Nanobody edits against a Zoogloeaceae cyclic nucleotide-binding domain-containing protein

Target: MDQTRVAQLQAMAIFGGVRGDVLELLDTQSREMSREAGEFFVREGEAGDLLYVLLEGQVEVIKAFPSGPRRLRCLGPGDCFGEMALMDMSRRSASVRALSACRALEIPAAGLLRVYERDVEQFALLEMNMGREVSRRLRETDAHLFDPPHGAE

Starting nanobody, numbered sequentially along the chain: QVQLVESGGGLVQAGGSLRLSCTASGRYDRPLNFAWFRQAPGKERDRVSAILSFFNFAWYHDSVKGRFTISRDNAKNTVYLQMNSLKPEDTAVYYCAALFGPAGPDPKIKLYWGQGTQVTVSS

The predicted pose of the binder on its target:
């Protein structure tokens, strides 16, 4: 892995403070996936043990409701998705669809376990980084739910 | 202050089973992981199994894979180690460990240890 790619990954919230040798290990355990606009990385209801980190492009997170599908949020480069299935939610809680041409790093659970085996403290950093991202998204969802109605009533 | 209290150790015949438990108290946040270690006489302390809280992954040392199962009860802040098909080689003092992230004024990751519980497997 070259120094430019290491620096790009380290600038992402979930990889903050993670050493280059650990990122190299993760990269060897992962693969890069591409999607065109309209294609899905994940579909609601699928089983999954993969974490995705968006490298380029924009995606939307969509959930099915009786009134039809609704966009929950948009994600851009540096954002991750698919983590909820890893957190023992058994199935994907929402779909993730590309809005543009996208590239993402697809990280299997086994790859994350190899980081734990290599360096417990670096793995703890990944856990803490992910916890902060999940908490941030949860606060954004709560604010949206409790904002005054604005044409969506 | 954080305390880890182990229980469930004892004497068992080869091929038997034991269930260890460990309860963490003294902090309100969940640990980043619980782990079980063991130390046999004259040997270093070795990691046996871990449960990694955020991702809910279980990790096992190869020597126990398929025989031991780690689990947790989040409501009780308790981790369990179900030990089946026990062998004399499993004889050791078993220690619970919990790794916590930074909390409030404490900026560092902290590892806490229990006092240990003896497991003896007779042939």
């Amino acid at each position: 892995m070259d120094q430019t790619r290491v620096a790009q990954l380290q600038a992402m919230a979930i990889f903050g403070g993670v050493r280059g040798d650990v990122l190299e290990l993760l990269d060897t355990q992962s693969r890069e996936m591409s999607r065109e606009a309209g294609e899905f990385f994940v579909r609601e209801g699928e089983a999954g043990d993969l974490l995705y980190v968006l490298l380029e492009g924009q995606v939307e997170v969509i959930k099915a409701f009786p009134s039809g599908p609704r966009r929950l949020r948009c994600l851009g480069p540096g954002d991750c998705f698919g983590e909820m299935a890893l957190m023992d939610m058994s199935r994907r809680s929402a779909s993730v669809r590309a809005l543009s041409a996208c590239r993402a790093l697809e990280i299997p659970a086994a790859g994350l376990l190899r980081v734990y085996e290599r360096d417990v403290e670096q793995f703890a950093l990944l856990e803490m980084n992910m916890g902060r991202e999940v908490s941030r998204r949860l606060r954004e969802t709560d604010a949206h739910l409790f904002d005054p109605p604005h044409g969506a009533e | 202050q954080v305390q880890l209290v182990e229980s469930g150790g004892g004497l068992v015949q080869a091929g038997g089973s034991l269930r260890l438990s460990c309860t963490a108290s003294g902090r309100y946040d969940r640990p980043l992981n619980f782990a079980w270690f063991r130390q046999a006489p004259g040997k270093e302390r070795d990691r046996v199994s871990a449960i990694l809280s955020f991702f809910n992954f279980a990790w096992y040392h190869d020597s126990v894979k398929g025989r031991f199962t780690i689990s947790r009860d989040n409501a009780k802040n308790t981790v369990y180690l179900q030990m089946n098909s026990l062998k004399p080689e499993d004889t050791a003092v078993y220690y619970c460990a919990a790794l916590f992230g930074p909390a409030g004024p404490d900026p560092k990751i902290k590892l806490y240890w229990g006092q240990g519980t003896q497991v003896t497997v007779s042939s």

The structures and outcomes here are all computer predictions of the interface, and none was measured in a lab.

1. F54L, F55D and F57K, made together in the starting nanobody, ranked far lower. These three CDR2 phenylalanines had covered a largely hydrophobic target surface including L86, M87, L112, F123 and M130, and without them no reliable complex was predicted. Putting charges on that surface was probably costly, though the edits could not be separated.

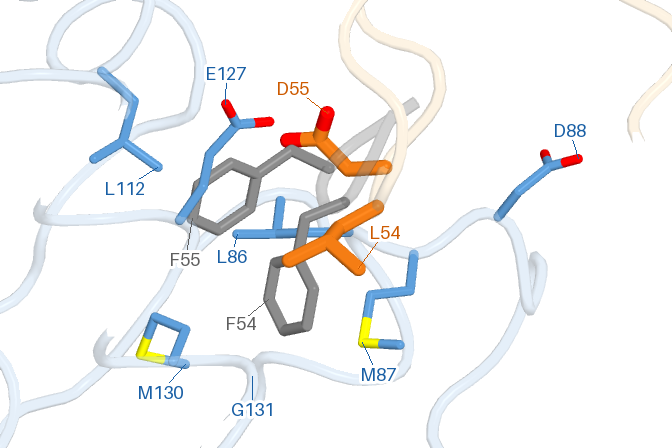
F54L and F55D overlaid on the earlier pose near target L86, M87 and M130, with old side chains gray, new ones orange and target residues blue. Only one of the repeated predictions is pictured each time, with dashes for its possible hydrogen bonds; the description keeps to bonds found in a majority of the models.

2. With F55E and P102L, predicted binding was much weaker. Binder F55 had rested against target L86, L112, F123, E127 and M130, and P102 in CDR3 against target M128. The binding mode became uncertain, perhaps because a carboxylate fitted badly among greasy side chains and beside another glutamate.

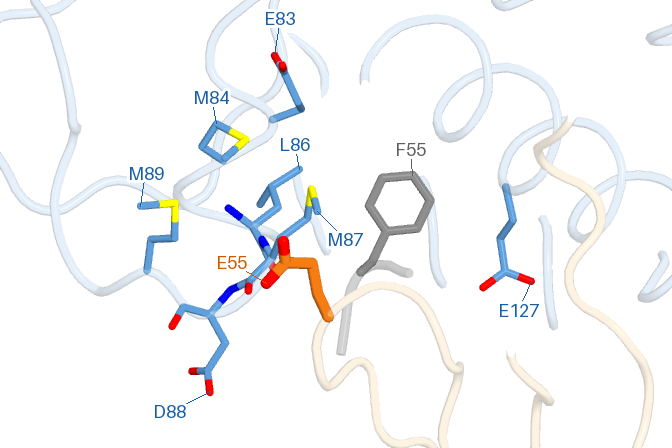
F55E overlaid on the earlier pose, near target L86, M87 and E127.

3. N33D, A58T and I109F raised predicted affinity and became the baseline. In CDR3, I109 had reached only target M128, whereas F109 also covered E121 and A124. That broader contact was the likeliest benefit, since binder T58 still only grazed target L113, and D33 in CDR1 brought a like charge near target E127.

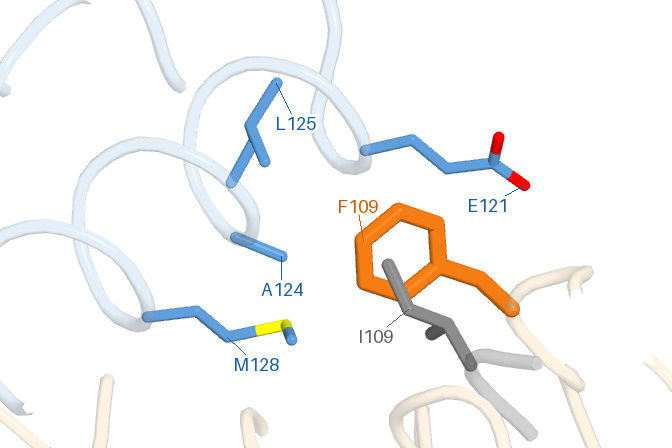
I109F with target E121, A124, L125 and M128.

4. L52S, F54M and P102N left the ranking about level, so the baseline stayed. Binder S52 gave up target Y116 and F123, M54 kept only target M87, and N102 hardly reached target M128. New contacts may have compensated, including binder F57 with target Y116 and binder P107 with target M128.

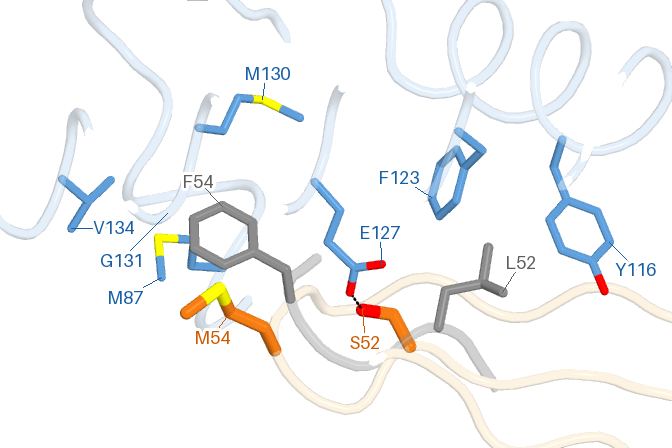
F54M and L52S with target M87, Y116, F123 and M130.

5. The combination of D33L, A50M and W59V was expected to hurt badly, and gave no dependable pose. In CDR2, A50 and W59 had both lain against target Y116, with W59 also hydrogen bonding to target E117. Valine could supply neither that bond nor the broad ring, and methionine may have crowded position 50. Any relief from removing the D33 charge was hidden.

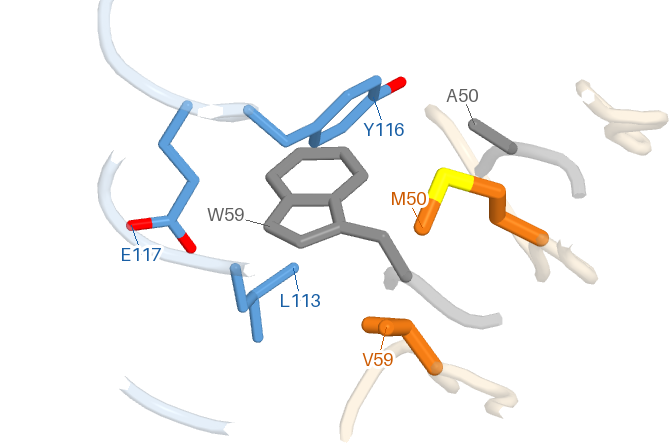
W59V and A50M with target L113, Y116 and E117.

6. S53D and F54V made little difference to predicted binding and were not kept. Both binder positions retained their backbone hydrogen bonds to target E127, although V54 lost target M87, G131 and V134 while still touching E127 and M130. This suggested that the backbone mattered more here than a large ring at 54.

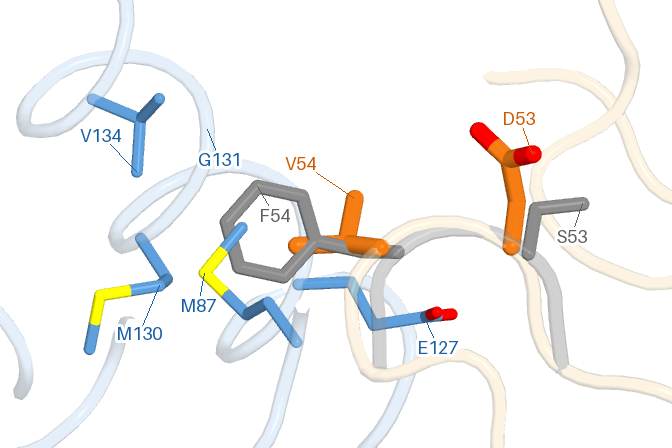
F54V and S53D with target M87, E127, M130 and V134.

7. Predicted affinity fell sharply with F54L and F55Y. Binder L54 held its backbone bond to target E127, but Y55 left target L112, F123 and E127 and lay against E83, L86 and M130. Since smaller residues at 54 had been tolerated, the added hydroxyl at 55 was the stronger suspect.

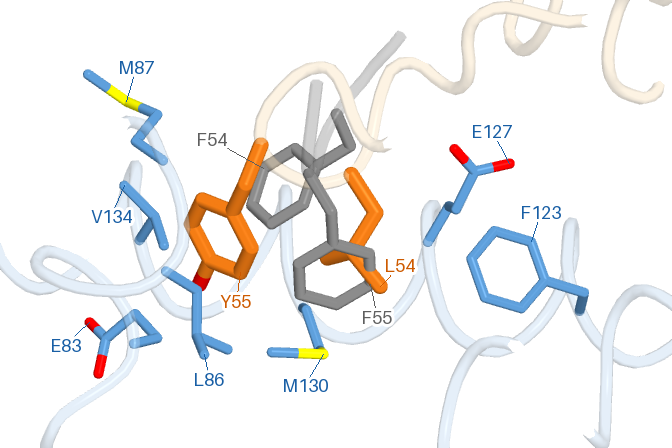
F55Y and F54L with target E83, L86, F123 and M130.

8. L52Y alone ranked far below the baseline. The binder's leucine had nestled against target Y116 and F123, and with tyrosine the complex could not be placed confidently. Either the ring's bulk or its hydroxyl might have been responsible.

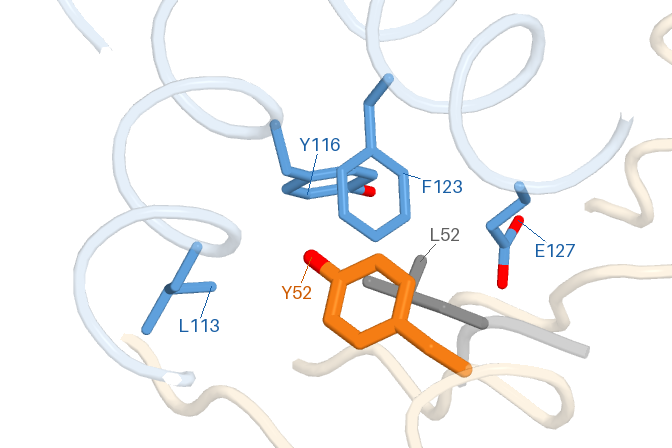
L52Y with target L113, Y116, F123 and E127.

9. N56A and F57L strengthened predicted binding, and both were carried forward. Binder N56 had only brushed target M87, while A56 sat firmly against it. Binder L57 kept target L112 and L113 but gave up the phenylalanine's contacts with L86, A109 and F123. The smaller pair may have let CDR2 settle more comfortably.

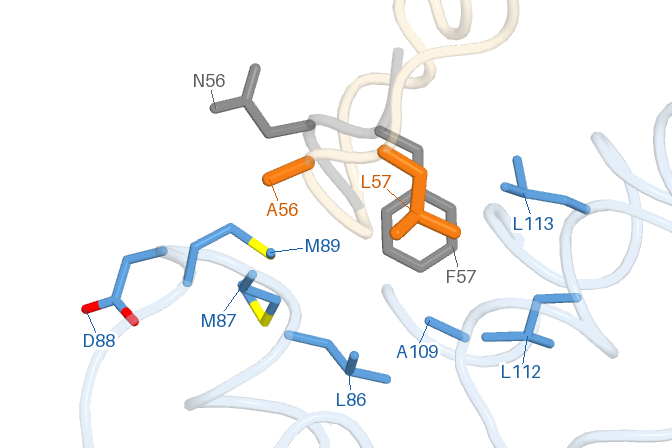
F57L and N56A with target M87, A109, L112 and L113.

10. L52F was expected to help and joined the baseline. The ring kept target Y116 and F123 and added L113, while binder L57 shifted from target L112 to A109. An aromatic evidently could fit here, which pointed to the hydroxyl as the problem in design 8, although the neighboring binder residues had changed since.

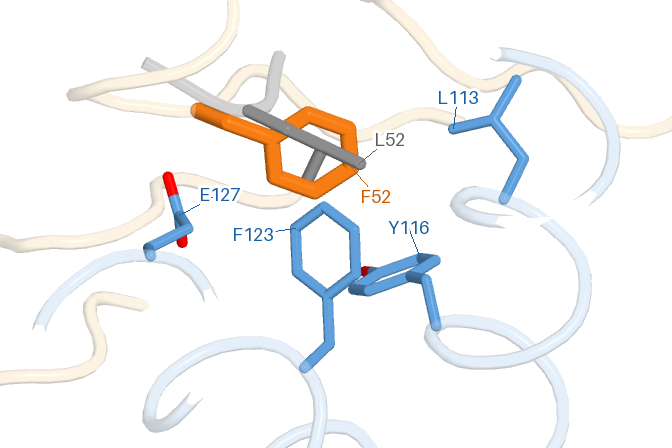
L52F with target L113, Y116 and F123.

11. T58W lowered predicted affinity. Like threonine, the tryptophan only skimmed target L113, so its effect seemed indirect. Binder F52 lost target L113, F54 lost M87 and F55 lost L86, and new contacts elsewhere, such as binder F55 with target L126, apparently did not make up for the rearrangement.

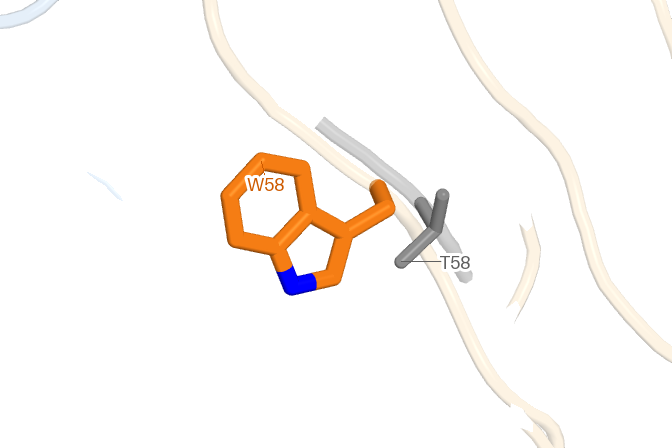
T58W, with no target residue near enough to draw.

12. With L57A, T58I and F109L, the design ranked much lower. Binder A57 no longer reached target A109, and I58 remained peripheral. Binder L109 kept only A124 and M128 from a target patch that by now also included E121 and L125. The backbone bond from binder S53 to target E127 disappeared too. Shrinking two hydrophobic contacts at once plausibly loosened the fit.

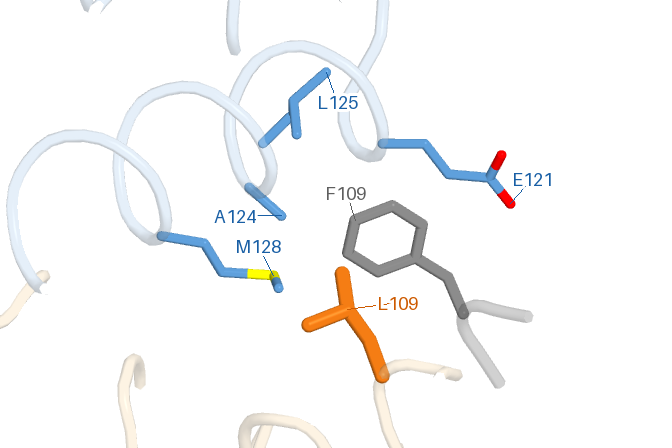
F109L with target E121, A124, L125 and M128.

13. Predicted binding was weaker after L32Y, F55Y and A56E. In CDR1, Y32 added target E127 to its M128 contact, but binder Y55 largely withdrew from the hydrophobic site. In the baseline, A56 had touched target M87 and D88 and made a backbone-to-backbone hydrogen bond with L86. E56 merely grazed target D88, possibly repelled by it, and binder F54 lost its backbone bond to target E127.

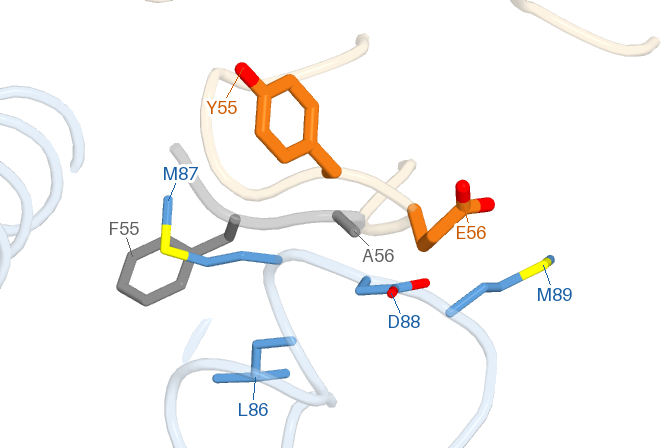
F55Y and A56E near target L86, M87 and D88, with the old binder overlaid on the new pose.

14. F52Y and F55W brought a large drop in predicted affinity. Binder W55 touched the same target residues as F55, and Y52 kept target L113, Y116 and F123 while adding E127. The contacts did not explain the drop, though tyrosine at 52 had also fared poorly by itself.

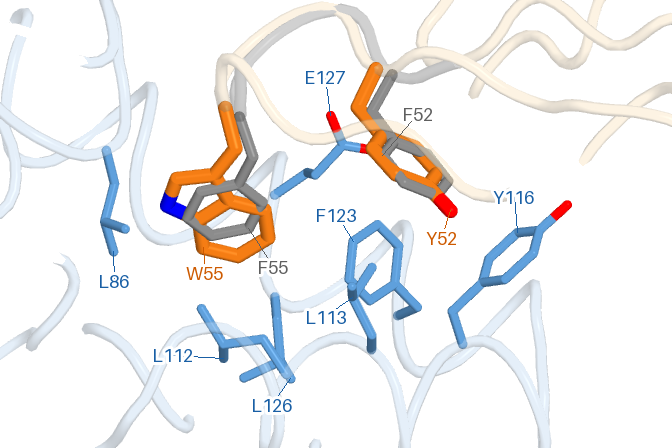
F55W and F52Y with target L86, L112, Y116 and F123.

15. A50W and F109K were expected to hurt considerably. Binder W50 added target V120 to its Y116 contact, but K109 found no stable partner where phenylalanine had spanned target E121, A124, L125 and M128. Binder K110 formed a salt bridge with target E121, apparently too little to offset the lost ring or any crowding at 50.

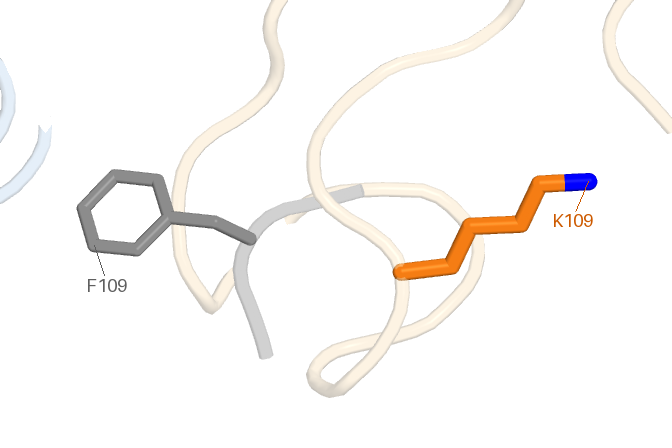
F109K with the old binder overlaid on the new pose and no target residue near enough to draw.

16. F52I ranked lower than the baseline. Isoleucine held target Y116 and F123 but missed L113, and binder A56 lost both its backbone bond to target L86 and its contact with D88. Binder D33 gained a hydrogen bond to target Y116, yet the ring seemed to seat CDR2 better than the branched side chain.

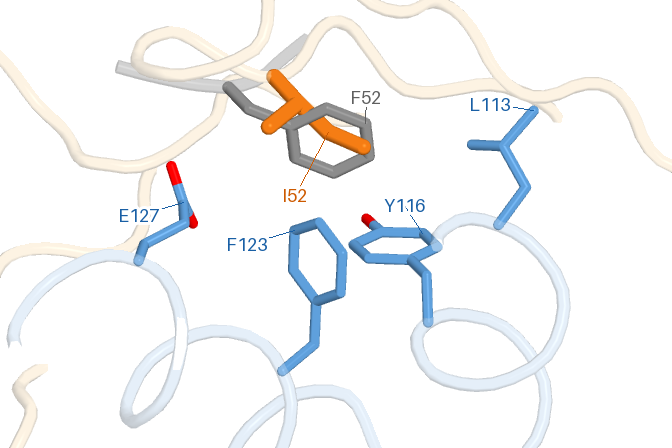
F52I with target L113, Y116 and F123.

Design 10 was the best overall, carrying N33D, L52F, N56A, F57L, A58T and I109F. It ranked far above the start and had a confidently predicted interface.

Final nanobody: QVQLVESGGGLVQAGGSLRLSCTASGRYDRPLDFAWFRQAPGKERDRVSAIFSFFALTWYHDSVKGRFTISRDNAKNTVYLQMNSLKPEDTAVYYCAALFGPAGPDPKFKLYWGQGTQVTVSS

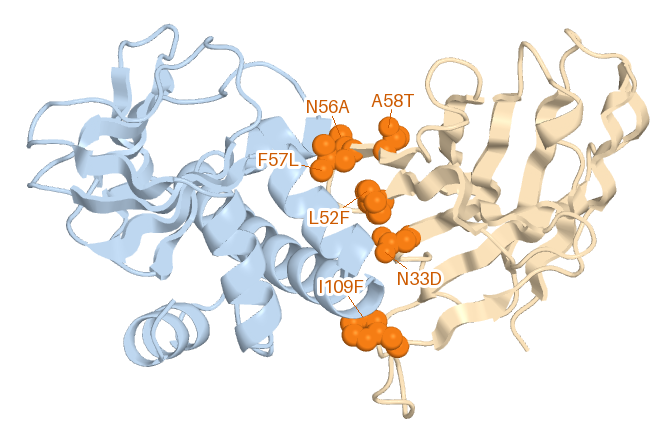
The final complex, with the target pale blue, the binder pale orange and side chains that differ from the start as orange spheres.

Against this target, the predictions favor a hydrophobic CDR2 laid across mostly helical surface. They prefer phenylalanine at binder 52, against target L113, Y116 and F123, which was the only gain traced to a single edit. They also favor phenylalanine at 55, among target L86, L112, F123 and M130. Every design replacing it ranked lower, though each carried other edits.

Around that core, the favored binder has a small alanine at 56 beside target L86 to D88, leucine at 57 on target A109 and L113, and tryptophan at 59 on target Y116 and E117. Binder 53 and 54 supply backbone hydrogen bonds to target E127 and tolerate some side-chain variation. In CDR3, phenylalanine at 109 suits the target patch of E121, A124, L125 and M128.

The predictions argue against tyrosine or isoleucine at binder 52 and tryptophan at 58. On the less certain evidence of combined edits, they also discourage charges at 55 to 57, tyrosine or tryptophan at 55, bulk at 50, and smaller or charged side chains at 109.